# Nanobody design against a bacterial glutaredoxin

The target was a bacterial glutaredoxin, a member of a family of small proteins involved in thiol redox chemistry.

Target sequence: MNDELKTKLDSLISQSQVMLFIKGTPEMPQCGFSARAMEMLIDAGIYFESFDILSDEDVRQGLKEYKSWPTYPQLYVKGELMGGVDIMQEMLEEGEFDELKEKLS

Starting nanobody (VHH), 114 residues: QVQLVETGGGLVQPGGSLRLSCTASGFTLSSYPITWYRQAPGKQRELVAVIRRKSGKTNYTDSVRGRFTISRDNTKNMVYLQMNSLKPEDTAVYYCNVISNDSWGQGTQVTVSS

The two are predicted to dock like this:
Amino acid sequence: MNDELKTKLDSLISQSQVMLFIKGTPEMPQCGFSARAMEMLIDAGIYFESFDILSDEDVRQGLKEYKSWPTYPQLYVKGELMGGVDIMQEMLEEGEFDELKEKLS
Amino acid sequence: QVQLVETGGGLVQPGGSLRLSCTASGFTLSSYPITWYRQAPGKQRELVAVIRRKSGKTNYTDSVRGRFTISRDNTKNMVYLQMNSLKPEDTAVYYCNVISNDSWGQGTQVTVSS
């Protein structure tokens, strides 16, 4: 992985306190898992930004290697990977998104 | 501010086992989901395992699933990472943390060497 790609990935990961890498956009999700991930954040009232990994194949493949997580969606909070849709579902069931919203205010 | 303390690392042969411990003073670990991360030389910090606070459900990165077990003992205010069938690629500094904590401990070095 070249240094330009590493720099781009770091910039994207840190673009927002809550950053979601998904297939598609919030307006037009391209995968049920991506749609579910966004829905959980929206329903919790959490501000987030997103990146459509279908728009950039270098980002799509590079982030899997860079963070050793092979699937999308990927949720980042303050630059740290939290997991994908299964972990987000667990966070929802535990009430952790409400707590996250409070910590980010 | 909260600082978590990692212990239990060491030098071990491939196929060996180690148990890492995560502790804190003045901070109740049972009130938070706890995540183990690791950082190998020249690589980025990556997620290894997580344990939920209420359900106790666990999740793992694929490369350690079936070999590592995260657990907690709330009576001792401890979280553990049991690492079995260790491989050279598991060599890293291991850290535990909670979501939104900006402070990282020193970590504990795990070295798997043939």

Numbering is sequential along each chain and follows no antibody scheme. All structures and effects here were computed, and none has been confirmed by experiment.

The site on the target included a helical surface rich in glutamates (Glu90, Glu93, Glu94, Glu96 and Glu99), hydrophobic residues such as Leu81, Met82 and Ile87, and the basic Lys78 and Lys103. In the starting model, the binder's CDR1 and CDR2 faced the glutamates, CDR3 reached the lysines, and the framework lay along the target's Tyr66, Ser68 and Glu80 to Met82. Each variant was built from the running best and compared with it.

## CDR1 and CDR2 at the acidic surface

The first variant combined Pro33→Lys in CDR1 with Lys57→Met in CDR2, and it ranked lower than the start. Pro33 had rested against the target's Glu96, and Lys57 against its Glu90. The variant could not be docked reliably, so its contacts were unknown. Losing a positive charge near Glu90 or crowding position 33 may have contributed.

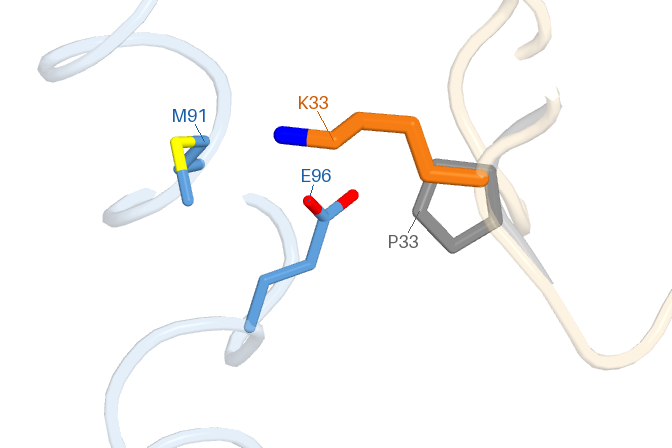
Pro33→Lys, overlaid on the earlier pose near the target's Met91 and Glu96, with the old side chain gray, the new one orange and target residues blue. In every panel, a dashed line is a polar contact in that particular model; a bond that most other predictions lack is treated as absent in the text.

With Asn59→Ile in CDR2, computed binding went down. Asn59 had packed against the target's Ile87, a plausible partner for a hydrophobic side chain, but the new placement was uncertain. The acidic Asp86 and Glu90 lay close by on the target, which suggested a preference for a polar residue.

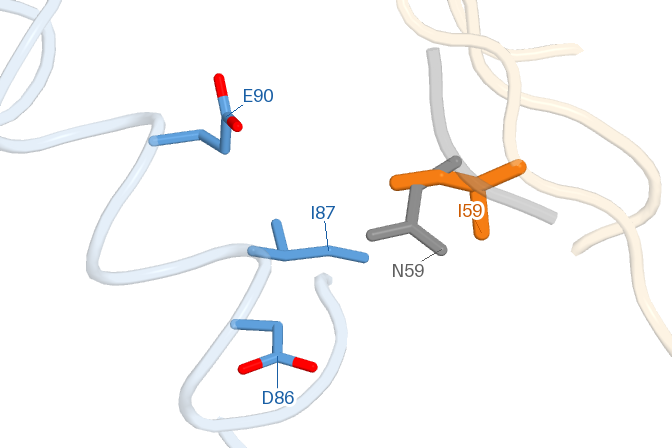
Asn59→Ile beside the target's Asp86, Ile87 and Glu90.

Arg52→Tyr and Ser55→Lys, both in CDR2, were together predicted to weaken binding. Arg52 had formed a salt bridge with the target's Glu96 and lain against Glu90 and Glu94, while Ser55 had hydrogen-bonded to Glu94. No dependable pose emerged. Tyrosine could not supply the salt bridge and lysine lacked serine's hydroxyl, so either change could have been responsible.

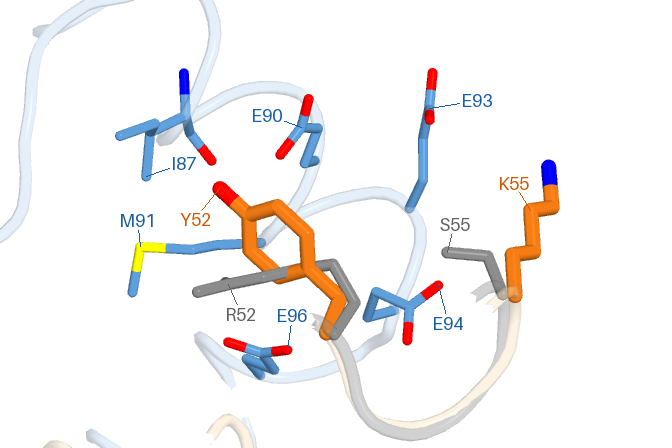
Arg52→Tyr and Ser55→Lys, overlaid on the earlier pose near the target's Glu90, Glu94 and Glu96.

## CDR3 and the loops beside it

Tyr32→Ser in CDR1 with Asp102→Glu in CDR3 raised predicted affinity sharply. Tyr32 had only grazed the target's Lys103, and serine made no lasting contact. Glu102 kept the salt bridge to the target's Lys78 and also packed against it. New hydrogen bonds joined the binder's Ile99 backbone to Lys103 and its Ser100 to Lys78. Removing the ring or lengthening the acid may have let CDR3 settle closer, and both changes entered the running best.

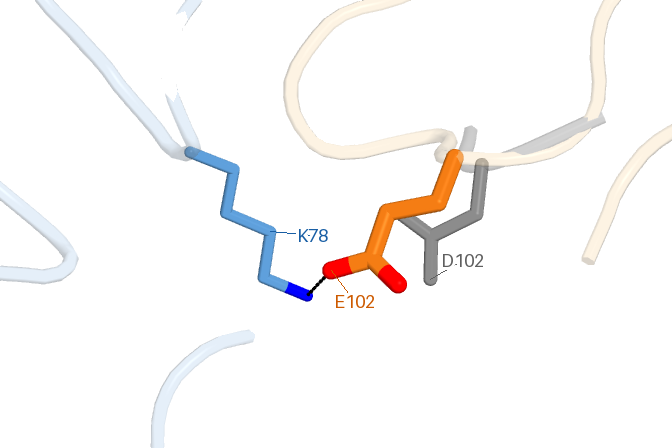
Asp102→Glu beside the target's Lys78.

Arg52→Glu in CDR2 was computed to be strongly unfavorable. The arginine had sat among the target's Glu90, Glu94 and Glu96, pairing with the last, and the variant had no trustworthy pose. Replacing that attraction with repulsion was the likely cause, consistent with the earlier decline when tyrosine occupied this position.

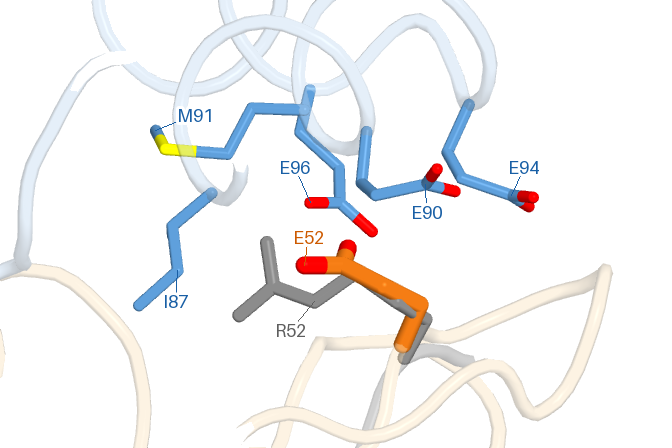
Arg52→Glu among the target's Glu90, Glu94 and Glu96.

When Ser100→Ala and Glu102→Pro were made in CDR3, computed binding went up. Ala100 hydrogen-bonded to the target's Lys78 through its backbone and packed against Lys103, while Pro102 gave up the Lys78 salt bridge and had no steady partner. Elsewhere, the binder's Ser32 gained a hydrogen bond to the target's Glu99, and Arg53 gained others to Glu94 and Glu96, although some framework and Lys54 contacts disappeared. The salt bridge thus seemed dispensable, perhaps because proline helped shape the loop. Both changes were kept.

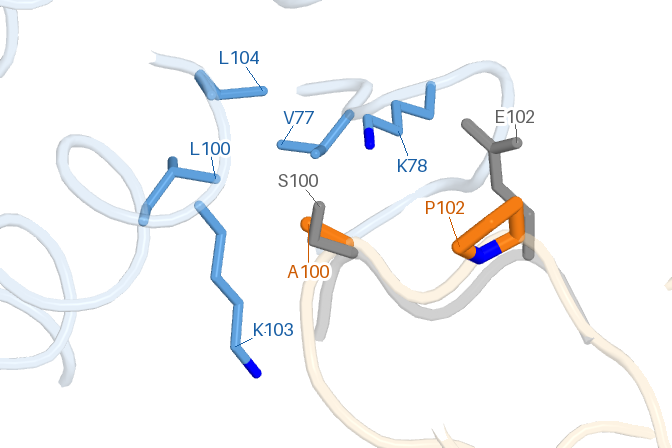
Ser100→Ala and Glu102→Pro near the target's Lys78, Leu100 and Lys103.

Pro33→Gly in CDR1 was predicted to strengthen binding. Proline had packed against the target's Glu96, whereas glycine only brushed Glu96 and Glu99. The framework's Tyr37 regained a hydrogen bond to the backbone of the target's Leu81, while the binder's Ile99 lost its packing against Lys103. Removing the ring may have given the surfaces room to fit, and Gly33 joined the running best.

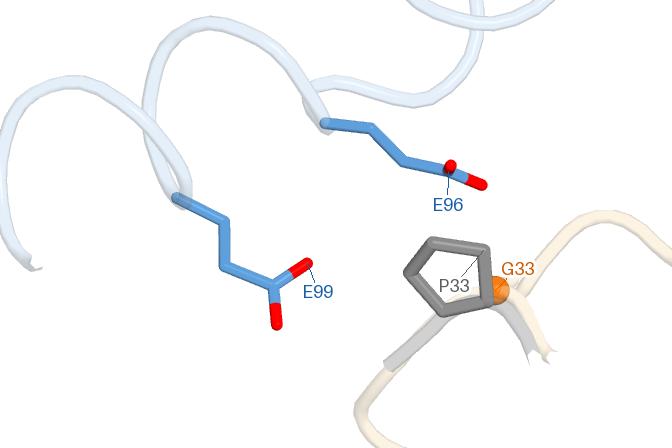
Pro33→Gly near the target's Glu96 and Glu99.

Pairing Arg53→Pro in CDR2 with Ile99→Thr in CDR3 made predicted affinity fall steeply. Arg53 had hydrogen-bonded to the target's Glu94 and Glu96 and formed a salt bridge with Glu99, but proline offered only packing. Ile99 had lain against the target's Met82, Glu99 and Leu100, with a backbone bond to Lys103. The smaller, polar threonine made only glancing contacts, and the bond from Ala100 to the target's Lys78 vanished. Poorer hydrophobic filling and proline's missing backbone NH were both plausible causes.

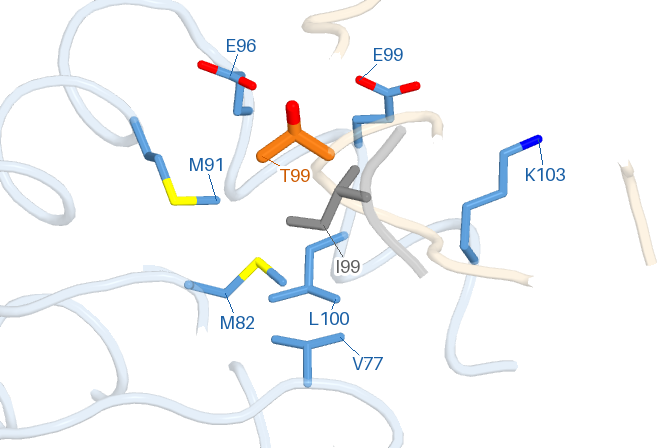
Ile99→Thr near the target's Met82, Met91, Leu100 and Lys103.

## CDR2 and CDR1 around the target's Glu94

Arg53→Ile alone left computed binding about level, and the running best stayed as it was. Isoleucine merely skimmed the target's Glu94, giving up arginine's hydrogen bonds and its salt bridge to Glu99, and some CDR3 contacts also lapsed. The contacts did not explain this tolerance, but the arginine appeared to contribute little overall.

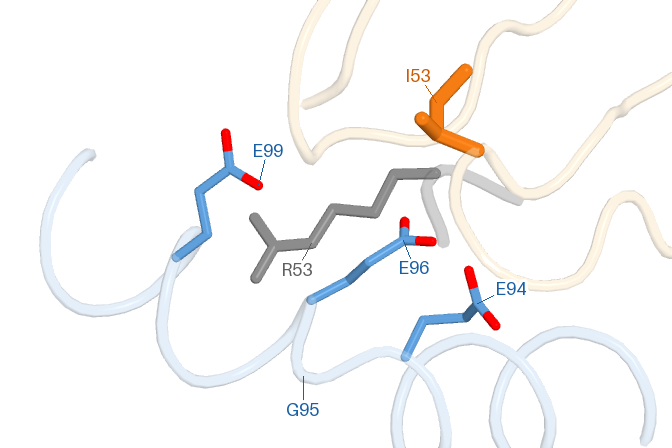
Arg53→Ile near the target's Glu94, Glu96 and Glu99.

Arg53→Tyr with Ser55→Pro ranked far lower. Like isoleucine, Tyr53 hardly reached the target's Glu94. Pro55 lost the backbone and side-chain hydrogen bonds that serine had made to that glutamate. Since arginine had been replaceable, position 55 was the likelier source of the drop, though a cost from the bulky tyrosine could not be excluded.

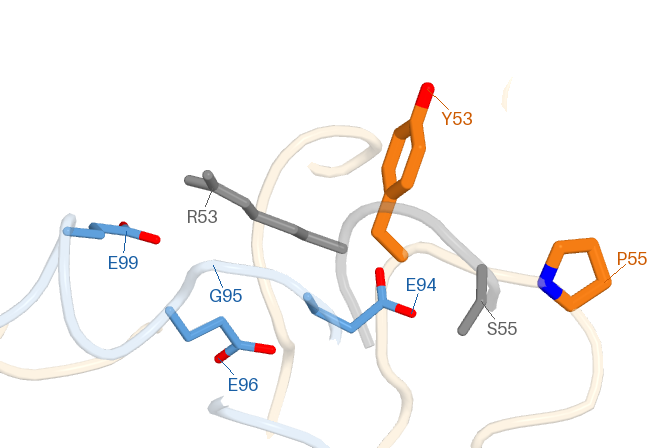
Arg53→Tyr and Ser55→Pro near the target's Glu94, Glu96 and Glu99.

Computed binding went down with Gly33→Ser in CDR1 and Arg53→Lys in CDR2. Ser33 added a hydrogen bond to the target's Glu96, and Lys53 kept the Glu99 salt bridge while losing arginine's other contacts. CDR2 gained links to the target's Glu90 and Glu93, but the framework's Tyr37 and Leu47 lost contact with Leu81. A side chain at position 33 may have shifted the binder at the framework's expense.

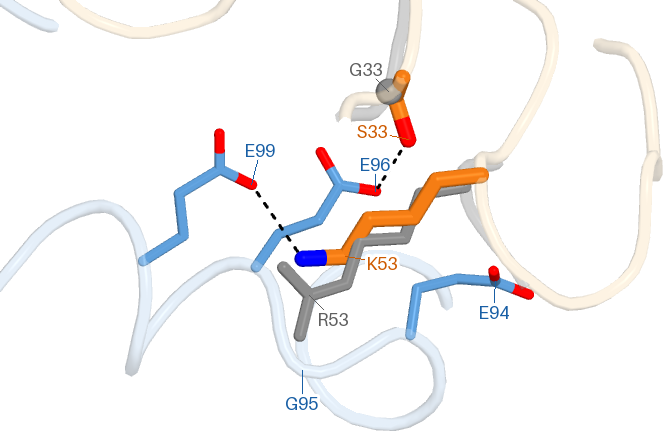
Arg53→Lys and Gly33→Ser near the target's Glu94, Glu96 and Glu99.

Gly33→Ser, this time with Ser55→Arg, was predicted to weaken binding greatly. Arg55 kept the backbone bond to the target's Glu94 and exchanged serine's side-chain bond for a salt bridge. Ser33 again bonded to Glu96 and Arg52 paired with Glu90, but Tyr37 again lost the target's Leu81, and Arg53 lost Glu96. Added charge pairing apparently could not offset a poorer fit.

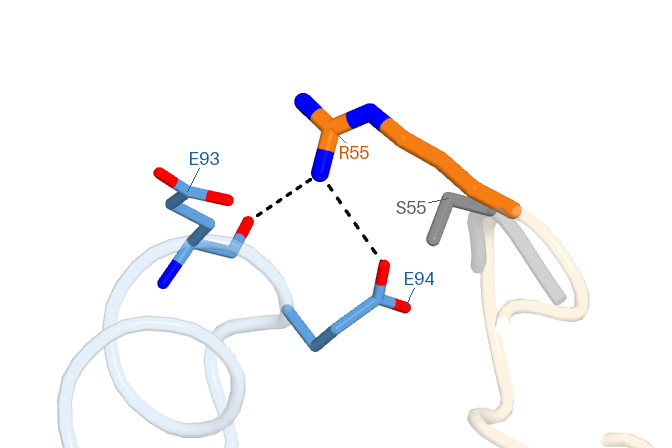
Ser55→Arg beside the target's Glu93 and Glu94.

## CDR3 packing and neighboring loop positions

Lys54→Arg in CDR2 with Ala100→Gly in CDR3 was computed to be unfavorable. Both positions kept their backbone hydrogen bonds, to the target's Glu94 and Lys78 respectively. However, Arg54 no longer packed against Glu94, and Gly100 lacked the methyl group that had touched Lys78 and Lys103. Either loss of packing could have accounted for the decline.

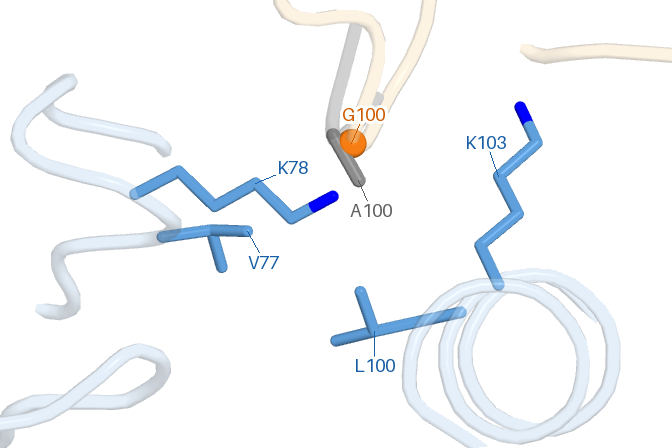
Ala100→Gly near the target's Lys78, Leu100 and Lys103.

Ile99→Val and Ala100→Phe in CDR3 ranked much lower. Phenylalanine reached the target's Val77, Met82, Met91, Glu96 and Leu100 but lost the backbone bond to Lys78. Valine made only faint contacts and no longer bonded to Lys103. The ring seemed to take over the space Ile99 had used, pulling the loop off the lysines, and a new salt bridge from Lys57 to the target's Glu93 did not compensate.

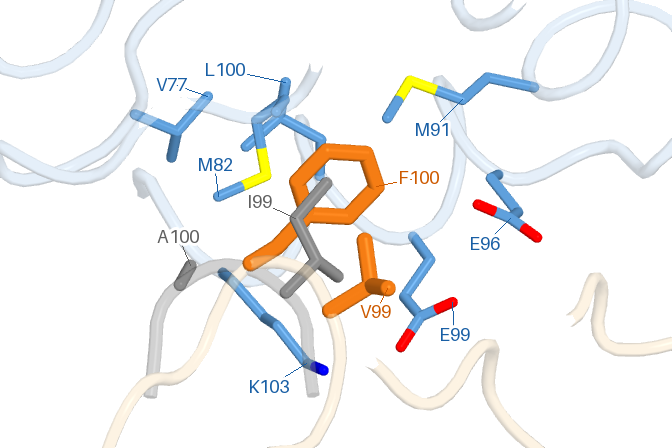
Ala100→Phe and Ile99→Val near the target's Val77, Met82, Met91 and Leu100.

Predicted affinity fell heavily with Ser31→Tyr in CDR1 and Ala100→Ser in CDR3. Both residues tried at position 31 only grazed the target's Glu99. Ser100 still touched Lys103, but it bonded to Lys78 through its side chain instead of its backbone and no longer packed against it. These modest differences did not explain the size of the drop.

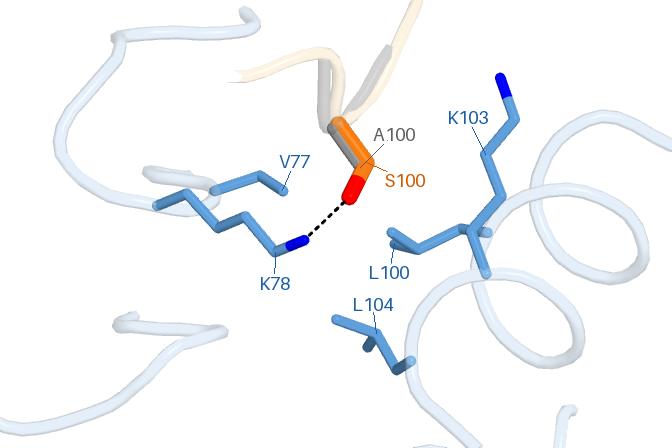
Ala100→Ser near the target's Lys78, Leu100 and Lys103.

Arg53→Ser and Asn59→Lys, both in CDR2, ranked higher. Ser53 gave up the contacts with the target's Glu94 and Glu99 but held Glu96 through both backbone and side chain. Asn59 had touched Ile87 and hydrogen-bonded to Glu90, whereas Lys59 lay against Asp86 and formed a salt bridge with Glu90. The binder's Lys57 also paired with the target's Glu93. Positive charge may have been better placed at 59 than at 53, though neither change was tested alone. Both were carried forward.

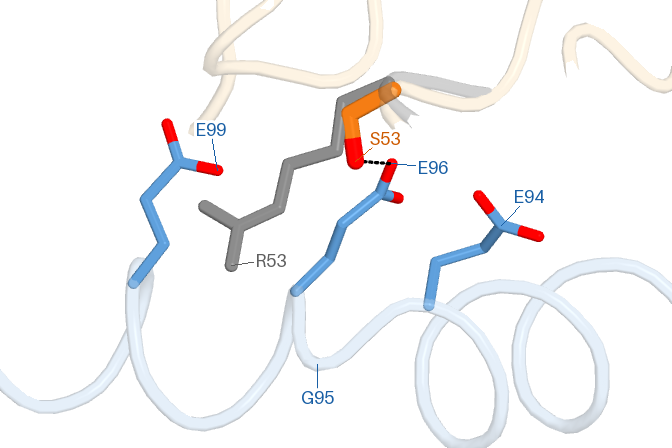
Arg53→Ser near the target's Glu94, Glu96 and Glu99.

## The whole interface

That variant was the best overall, with a confidently predicted interface and a rank far above the start. Relative to the starting sequence, it carried Tyr32→Ser, Pro33→Gly, Arg53→Ser, Asn59→Lys, Ser100→Ala and Asp102→Pro.

Final sequence: QVQLVETGGGLVQPGGSLRLSCTASGFTLSSSGITWYRQAPGKQRELVAVIRSKSGKTKYTDSVRGRFTISRDNTKNMVYLQMNSLKPEDTAVYYCNVIANPSWGQGTQVTVSS

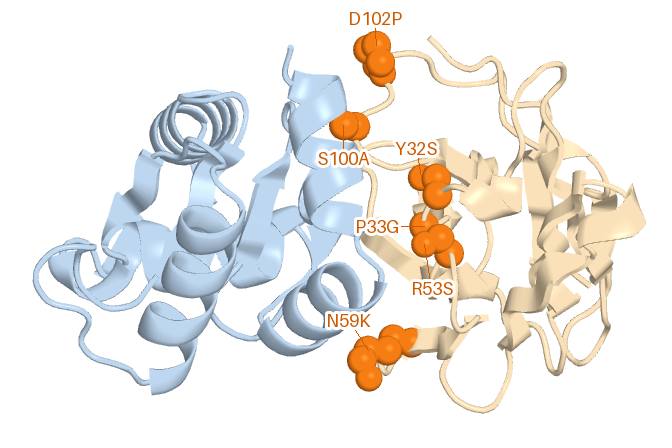
The final complex, with the target pale blue, the binder pale orange and side chains that differ from the start as orange spheres.

The predictions favored selectively placed positive charge against the target's glutamates: binder Arg52 at Glu96, Lys57 at Glu93 and Lys59 at Glu90. Around these they favored small residues, with Ser32 and Gly33 in CDR1, Ser53 bonding to Glu96, and Ser55 holding Glu94 alongside the Lys54 backbone. In CDR3, they favored a hydrophobic Ile99 against the target's Leu100 and a compact Ala100, with backbone bonds to the target's Lys103 and Lys78 and no need for an acid at 102. The framework's Tyr37, Arg45, Leu47 and Trp104 supported the interface along the target's Glu80 to Met82.

The clearest changes to avoid were an acid at binder position 52 and a hydrophobic isoleucine at 59. Evidence from paired changes also argued against adding a side chain at 33, replacing Ser55, shrinking Ile99 or departing from alanine at 100.